# A three-helix minibinder against a Cyclobacteriaceae nucleotidyltransferase

An aspartate projects from a strand of the target, a predicted nucleotidyltransferase from Cyclobacteriaceae, offering a charge in a site that also holds exposed leucines, an acidic helix and flanking loops. The binder is an 82-residue protein of three helices. All structures here are computed, as is each verdict on whether binding rises, falls or holds; nothing was measured.

Target sequence: MKTGLSKEVWNEITEVFEKFTKINQVILFGSRAMGNFREGSDIDLAVKGDHIVLKDLLDIEVALEDLELIYKIDLVDFNKINNPELQAHIDRVGMVVYSKKMNKIDTTSLKTS

Starting binder: DEDDYLYYRYRLVLALYRIYKLIKYIGEPTLDDVVEIFDVAEKEIIRYLNDPEIRRRFRRRRPLLERKAEEYYNFLIKIINQ

Predicted complex (target, then binder):
């Protein structure tokens, strides 16, 4: 997966997601999903889950801040997106970076080579 | 003190940025949504004031969080001026 982020960074991020049982999937979009990112590009993530409310997203963001990463991480509730261009963009280029089922299987590592 | 002010500043700018994201992505956030964003900012400021470990972590991360606050602010100003 060519996102410009190390395996260690993704491991830290996905460990946060594992703490929130409402999350079913997290989808990377934006420049890092398209492969046209710059060094300081944001990490744009759409969260799919069961009955996600704003409080849940805010709690996830606070937990991600505690990682002390240099990157700005933006979360959006996938099911609440009301912007057709963003919906189409995610459908076209979105990359699943976390799945609740995938994390329970040893073969779901981001490193496959 | 200066650290307290900078932490407060970071939390307020981040809250404003979160409101922008709600408007951009979901269209019409409710006033209750906005209040919830500020409630989280208040909670984090209170934790900072009451927990020496959080203050120590902020001092360690200060250059990063000052840069993030400036980036959020400059972005919001750019949007407002359009």
């Amino acid at each position: 997966m060519k996102t410009g982020l190390s395996k260690e960074v993704w491991n830290e991020i996905t460990e946060v997601f594992e703490k929130f049982t409402k999350i079913n999937q997290v989808i990377l979009f934006g420049s890092r999903a398209m492969g046209n990112f710059r060094e300081g590009s944001d990490i744009d993530l759409a969260v799919k889950g069961d009955h996600i409310v704003l409080k849940d997203l805010l709690d996830i963001e606070v937990a991600l801040e505690d990682l002390e990463l240099i990157y700005k991480i933006d979360l959006v509730d996938f099911n609440k997106i009301n912007n057709p261009e963003l919906q189409a963009h995610i459908d076209r280029v979105g990359m699943v970076v976390y799945s609740k089922k995938m994390n329970k299987i040893d073969t779901t590592s981001l490193k496959t080579s | 003190d200066e650290d307290d002010y900078l932490y407060y500043r970071y939390r307020l700018v981040l809250a404003l940025y979160r409101i922008y994201k709600l408007i951009k992505y979901i269209g019409e956030p409710t006033l209750d949504d906005v209040v919830e964003i500020f409630d989280v900012a208040e909670k984090e400021i209170i934790r900072y004031l009451n927990d020496p470990e959080i203050r120590r972590r902020f001092r360690r991360r200060r250059p990063l969080l000052e840069r993030k606050a400036e980036e959020y602010y400059n972005f919001l100003i750019k949007i407002i001026n359009q």

Each step modifies the reference, the best design so far.

## Step 1: Leu14Val, Tyr17Arg, Tyr25Phe

On binder helix 1, Leu14 grazes target Glu65, Tyr17 hydrogen-bonds to the strand aspartate, Asp74, and Tyr25 rests on target Val76 and Leu86. Together, the substitutions are predicted to be harmless but no improvement, so the reference stays. Arg17 forms salt bridges with target Asp42 and Asp74, while Phe25 keeps its packing and adds target Phe29. Hydrogen bonds lost from helix 3 may offset these gains.

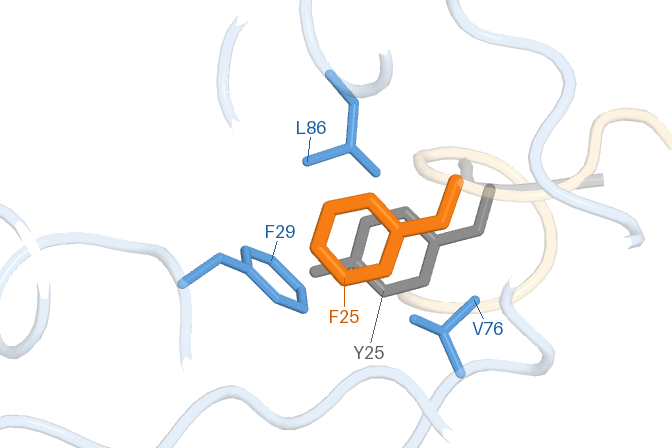
Tyr25Phe is shown with the old side chain gray, the new one orange, and target Phe29, Val76 and Leu86 blue. Only one of the repeated predictions is pictured each time, with dashes for its possible hydrogen bonds; the text goes by what most predictions agree on, which may be fewer bonds.

## Step 2: Glu36Lys, Leu64Lys

Glu36, on binder helix 2, contacts target Leu54 and Lys55; Leu64, on helix 3, lies against target Ile70. The lysines are predicted to be harmful and are dropped. Lys36 retains only Leu54, and Lys64 merely skims the Ile70 loop. Repulsion from Lys55 and lost hydrophobic contact could both contribute.

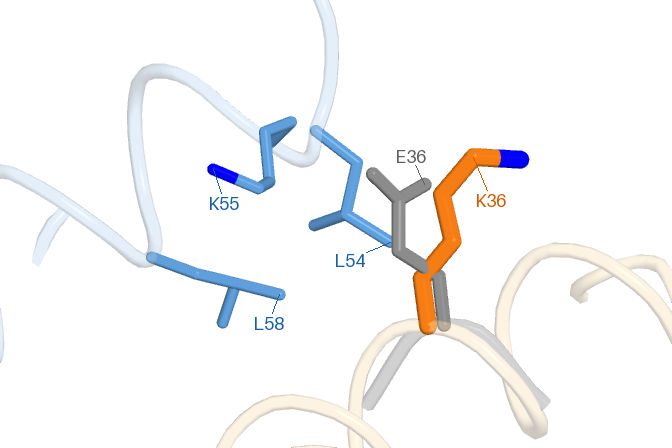
Glu36Lys appears beside target Leu54, Lys55 and Leu58.

## Step 3: Glu36Val, Val40His, Arg61Asn

Binder Glu36 hydrogen-bonds to the target's Lys55 backbone, and nearby Val40 touches target Leu58. On helix 3, Arg61 meets target Glu68 and the Glu65 backbone. Predicted to be helpful, this set becomes the reference. Val36 sits on target Leu54, His40 keeps Leu58 and adds a hydrogen bond to target Asp59, and Asn61 stays against Glu68. Binder Tyr10 also engages Glu65. Helix 2 may now better match a partly greasy, partly acidic surface, though the credit cannot be divided.

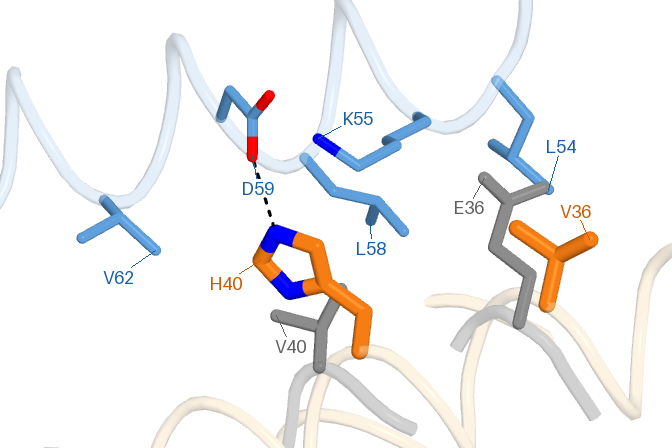
Glu36Val and Val40His face target Leu54, Lys55, Leu58 and Asp59.

## Step 4: Asp33Glu, Glu71Asp

Binder Asp33, on helix 2, touches target Leu54, while Glu71, on helix 3, pairs with target Lys72. Exchanging the acids is predicted to be harmless, leaving binding about level and the reference unchanged. Glu33 still reaches Leu54, but the shorter Asp71 loses its salt bridge, which suggests that this pairing matters little.

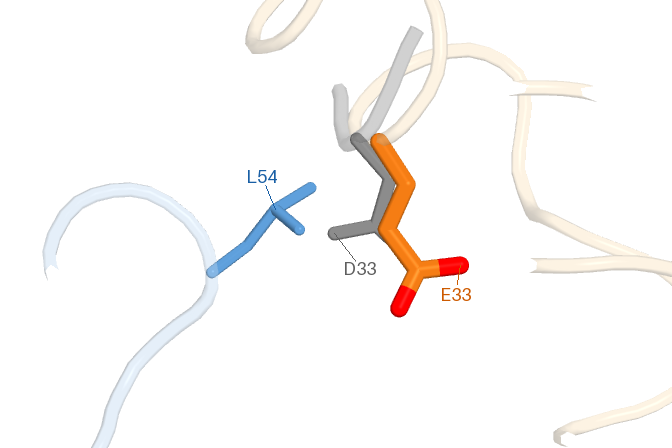
Asp33Glu lies next to target Leu54.

## Step 5: Tyr72Lys, Ile79Ala

On binder helix 3, Tyr72 leans on target Lys72, and Ile79 has no lasting target contact. The pair is predicted to be harmful, although the new lysine forms a salt bridge with target Asp74. That bridge may not repay the lost aromatic packing, or alanine may weaken the binder's own fold.

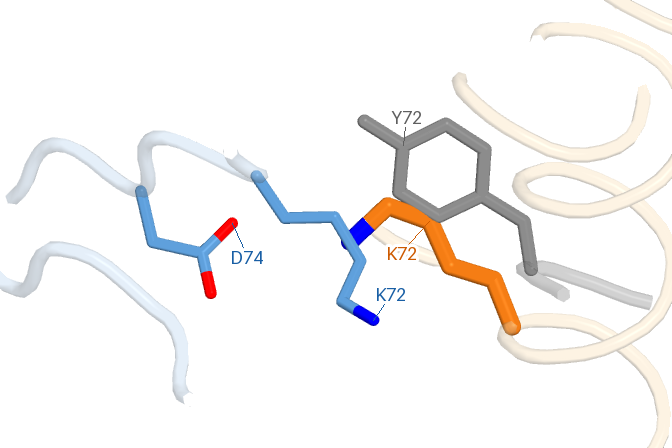
Binder Tyr72Lys is drawn with target Lys72 and Asp74.

## Step 6: Tyr10Asn, Tyr25His

Binder Tyr10 touches and hydrogen-bonds to target Glu65, while Tyr25 covers target Val76 and Leu86. Replacing both is predicted to be very harmful. Asn10 loses steady contact, whereas His25 keeps its neighbours and a main-chain hydrogen bond to target Asn82. Shorter reach at position 10 and a more polar ring at 25 are both plausible costs.

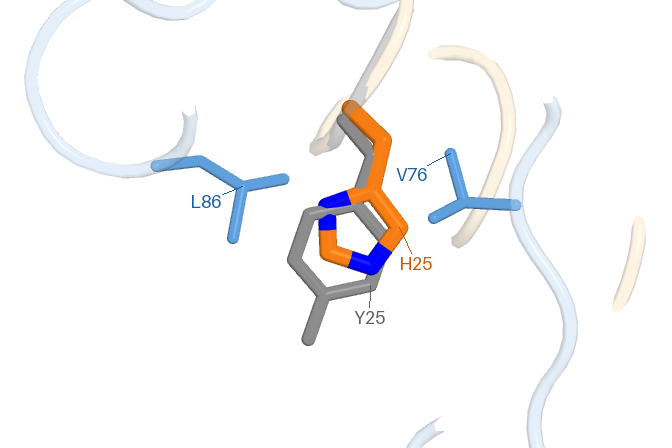
Tyr25His sits by target Val76 and Leu86.

## Step 7: Lys21Leu, Ile26Glu

On binder helix 1, Lys21 pairs with target Glu61 and lies across Asp74; Ile26 touches target Lys80. These substitutions are predicted to be helpful and are carried forward. Leu21 and Glu26 keep the packing, while binder Arg18 newly reaches target Leu54 and hydrogen-bonds to the Leu75 backbone. Removing a neighbouring positive charge may let this arginine settle in. Glu26 may also suit the charge of Lys80, although no salt bridge appears.

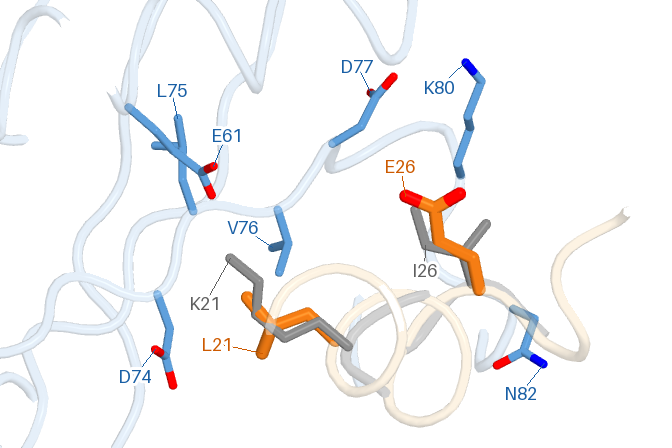
Lys21Leu and Ile26Glu are shown among target Glu61, Asp74, Leu75 and Lys80.

## Step 8: Leu21Phe, Tyr25Phe

Binder Leu21 contacts target Asp74, and Tyr25 now nestles among target Phe29, Val76 and Leu86. The phenylalanines are predicted to be strongly harmful. Phe21 spreads over target Asp74, Leu75 and Val76, Phe25 leaves Phe29 and Val76 for target Asn83, and binder Arg18 loses target Leu54. Since Phe25 was tolerated in step 1, albeit in different company, bulk at position 21 is the likelier cause.

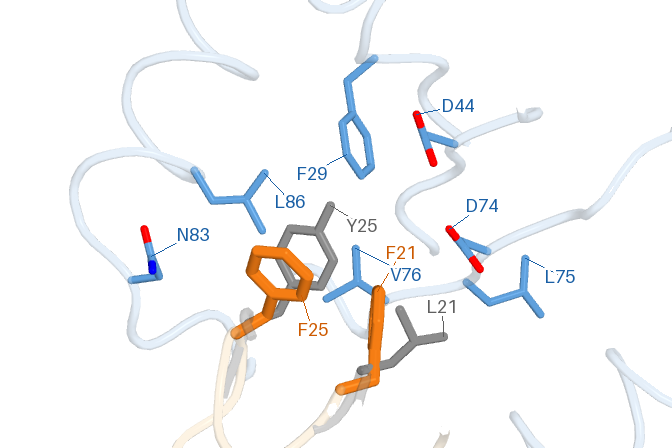
Leu21Phe and Tyr25Phe appear with target Phe29, Asp74, Val76, Asn83 and Leu86.

## Step 9: Val36Ala, Asn61Asp

Binder Val36 touches target Leu54, and Asn61 hydrogen-bonds to target Glu68. The prediction is that this change is harmful. Ala36 scarcely reaches the target's leucines, and Asp61 puts a negative charge beside Glu68. Thinner packing and repulsion probably share the blame.

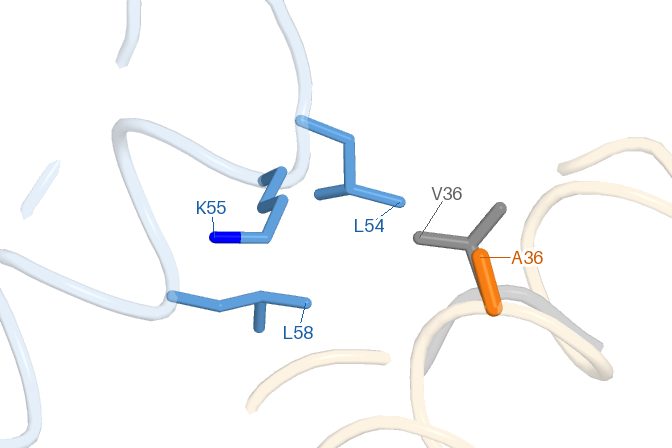
Val36Ala faces target Leu54, Lys55 and Leu58.

## Step 10: Tyr10Phe, Tyr25Gln

Binder Tyr10 lies on target Glu65, with Tyr25 against target Phe29, Val76 and Leu86. This combination is predicted to be harmful. Phe10 preserves its contact, but Gln25 loses Phe29, and binder Arg18 slips off target Leu54. The hydrophobic patch probably prefers a ring to a flexible amide.

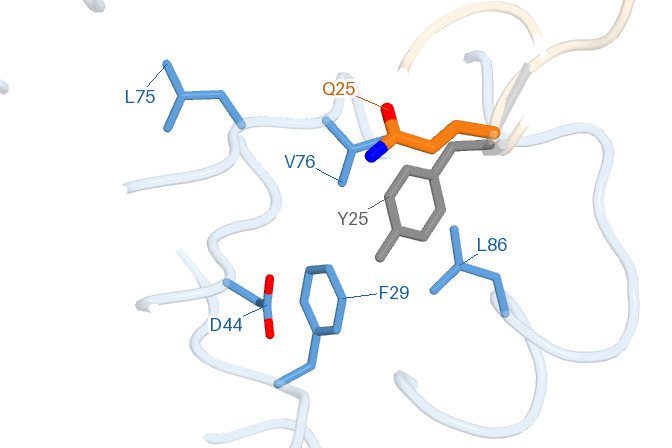
Tyr25Gln is drawn near target Phe29, Val76 and Leu86.

## Step 11: Arg60Glu, Lys68Glu

On binder helix 3, Arg60 forms a salt bridge with target Glu68. Binder Lys68 rests on target Ile70 and hydrogen-bonds to the backbone of Leu69 and Tyr71. Reversing both charges is predicted to be harmful. Glu60 disengages, and the binder's Glu68 only brushes Leu69, presumably because carboxylates can neither pair with an acid nor donate hydrogen bonds to backbone carbonyls.

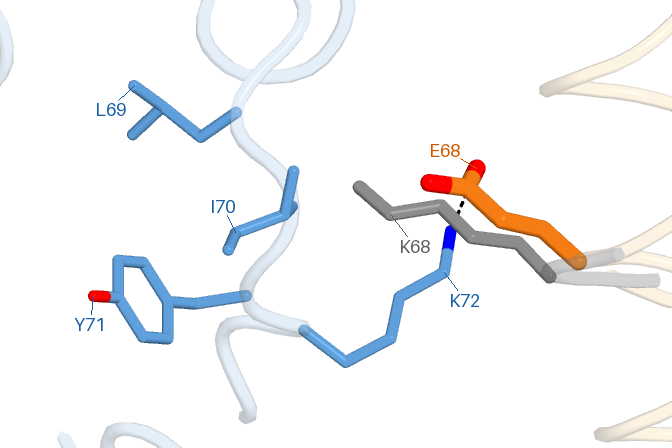
Lys68Glu adjoins target Leu69, Ile70, Tyr71 and Lys72.

## Step 12: Asp32Arg, Asn61Arg

Asp32, on binder helix 2, has no stable target partner; Asn61 hydrogen-bonds to target Glu68. Arginines here are predicted to be very harmful. Arg32 finds no partner either, and Arg61 makes only glancing contact with the Glu68 loop. The lost bond may matter, but the starting binder also had Arg61, and the contacts do not explain so large a drop.

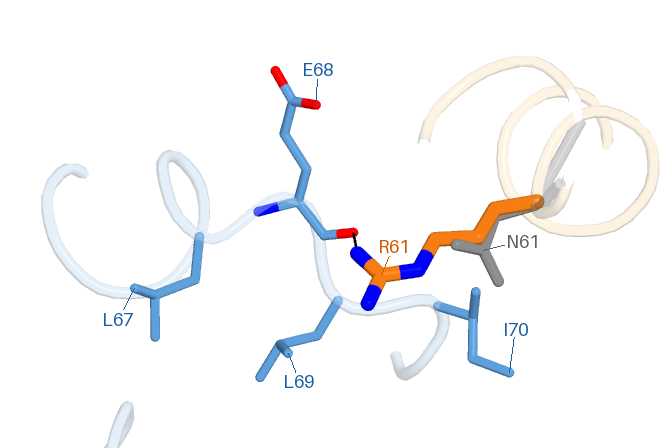
Asn61Arg is shown by target Leu67, Glu68, Leu69 and Ile70, with the old binder overlaid on the new pose.

## Step 13: Leu64Ala, Lys68Trp

Binder Leu64 and Lys68 both touch target Ile70, and the lysine also bonds to the adjoining backbone. Their replacement is predicted to be severely harmful. Ala64 falls out of contact, while Trp68 lies along target Ile70, Tyr71 and Lys72 without those hydrogen bonds. A broad ring apparently cannot make up for the combined losses.

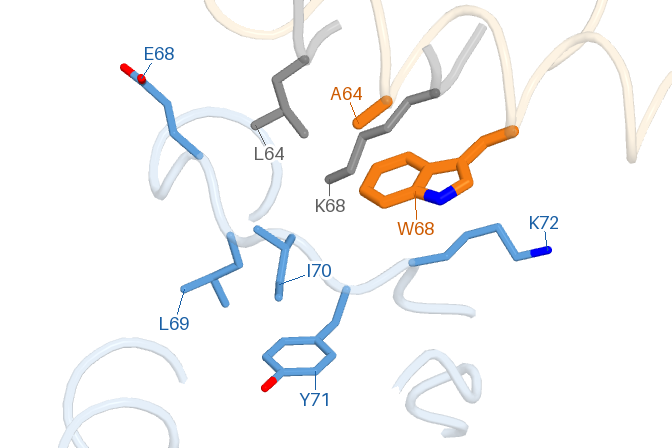
Leu64Ala and Lys68Trp border the target loop from Glu68 to Lys72.

## Step 14: Leu21Gln, Glu26Asn, His40Ala

Binder Leu21 meets target Asp74, Glu26 meets target Lys80, and His40 spans target Leu58 and Asp59. The set is predicted to be very harmful. Gln21 hydrogen-bonds to Asp74 and Asn26 to the Lys80 backbone, but Ala40 gives up Asp59, and binder Arg18 leaves target Leu54 and Leu75. The new bonds may barely repay the cost of shedding water.

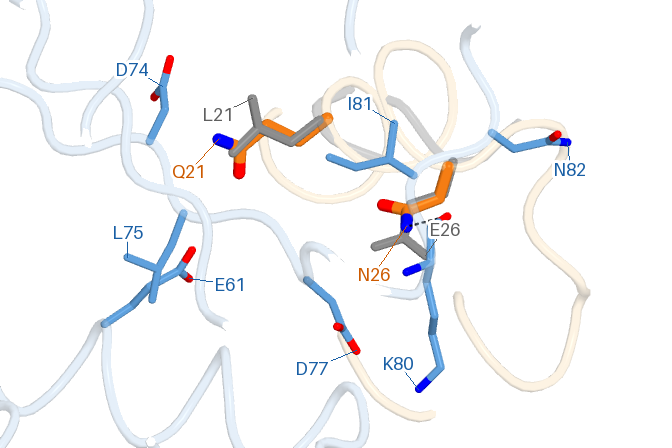
Leu21Gln and Glu26Asn appear with target Asp74, Leu75 and Lys80.

## Step 15: Arg18Val, His40Glu, Tyr72Val

Binder Arg18 links target Leu54, Leu58, Glu61 and the Leu75 backbone. His40 bonds to target Asp59, and Tyr72 lies on target Lys72. Changing all three is predicted to be highly harmful. The binder can no longer be placed reliably, so no new contacts can be read. Losing the arginine's reach and setting an acid near Asp59 are possible causes.

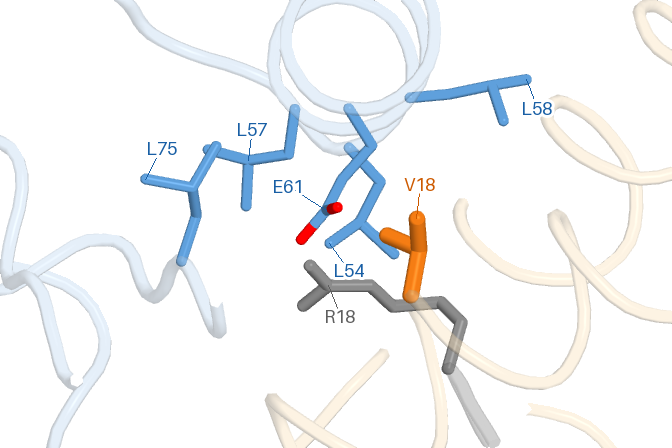
Arg18Val is drawn with target Leu54, Leu58, Glu61 and Leu75.

## Step 16: Leu21Lys, Glu26Gln, Glu44Ile

Binder Leu21 and Glu26 touch target Asp74 and Lys80, respectively; Glu44, on helix 2, rests on target Val62 near the like-charged Asp59. The result is predicted to be strongly harmful, even though Lys21 pairs with Asp74, Gln26 keeps Lys80 and Ile44 keeps Val62 without the repulsion. Binder Arg18 again loses target Leu54, which may contribute, but the contacts explain this result poorly.

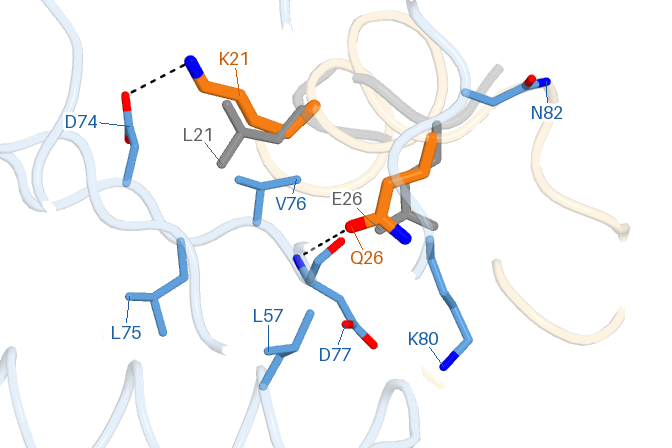
Leu21Lys and Glu26Gln lie along target Asp74, Val76 and Lys80.

## The resulting design

The best design is the reference from step 7, carrying Lys21Leu, Ile26Glu, Glu36Val, Val40His and Arg61Asn. It is predicted to bind far better than the start, with a confidently modelled interface.

Final binder: DEDDYLYYRYRLVLALYRIYLLIKYEGEPTLDDVVVIFDHAEKEIIRYLNDPEIRRRFRRNRPLLERKAEEYYNFLIKIINQ

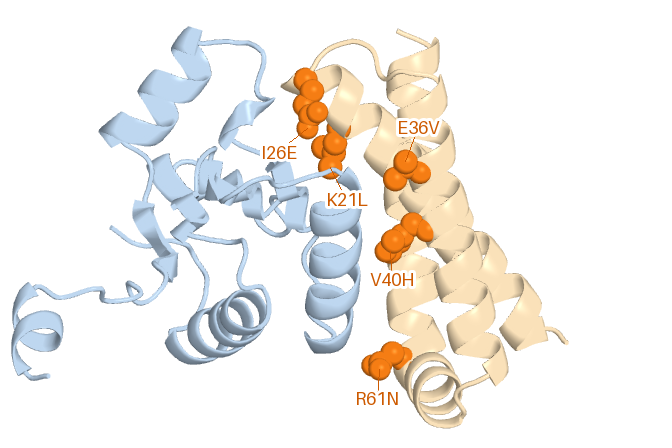
The final complex shows the target in pale blue and the binder in pale orange, with substituted side chains as orange spheres.

## What this target wants

Because substitutions came in groups, preferences at single positions are inferences. On binder helix 1, the predictions favor Arg18 reaching between the target's helix and strand, a medium-sized hydrophobic residue at 21 over target Asp74, and glutamate at 26 beside target Lys80. They also favor aromatic rings at 10, on target Glu65, and at 25, against target Phe29, Val76 and Leu86.

On helix 2, they favor valine at 36 against target Leu54, and histidine at 40, which both packs and hydrogen-bonds. On helix 3, they favor Arg60 and a neutral amide at 61 for target Glu68, leucine at 64 for target Ile70, lysine at 68 for the loop backbone, and tyrosine at 72 for target Lys72.

The predictions disfavor added acids facing target Asp59 or Glu68, bulky or polar residues at binder position 21, and alanine in place of packing side chains. New salt bridges or hydrogen bonds to target Asp74 accompany no predicted improvement, so they are a poor reason to give up existing packing.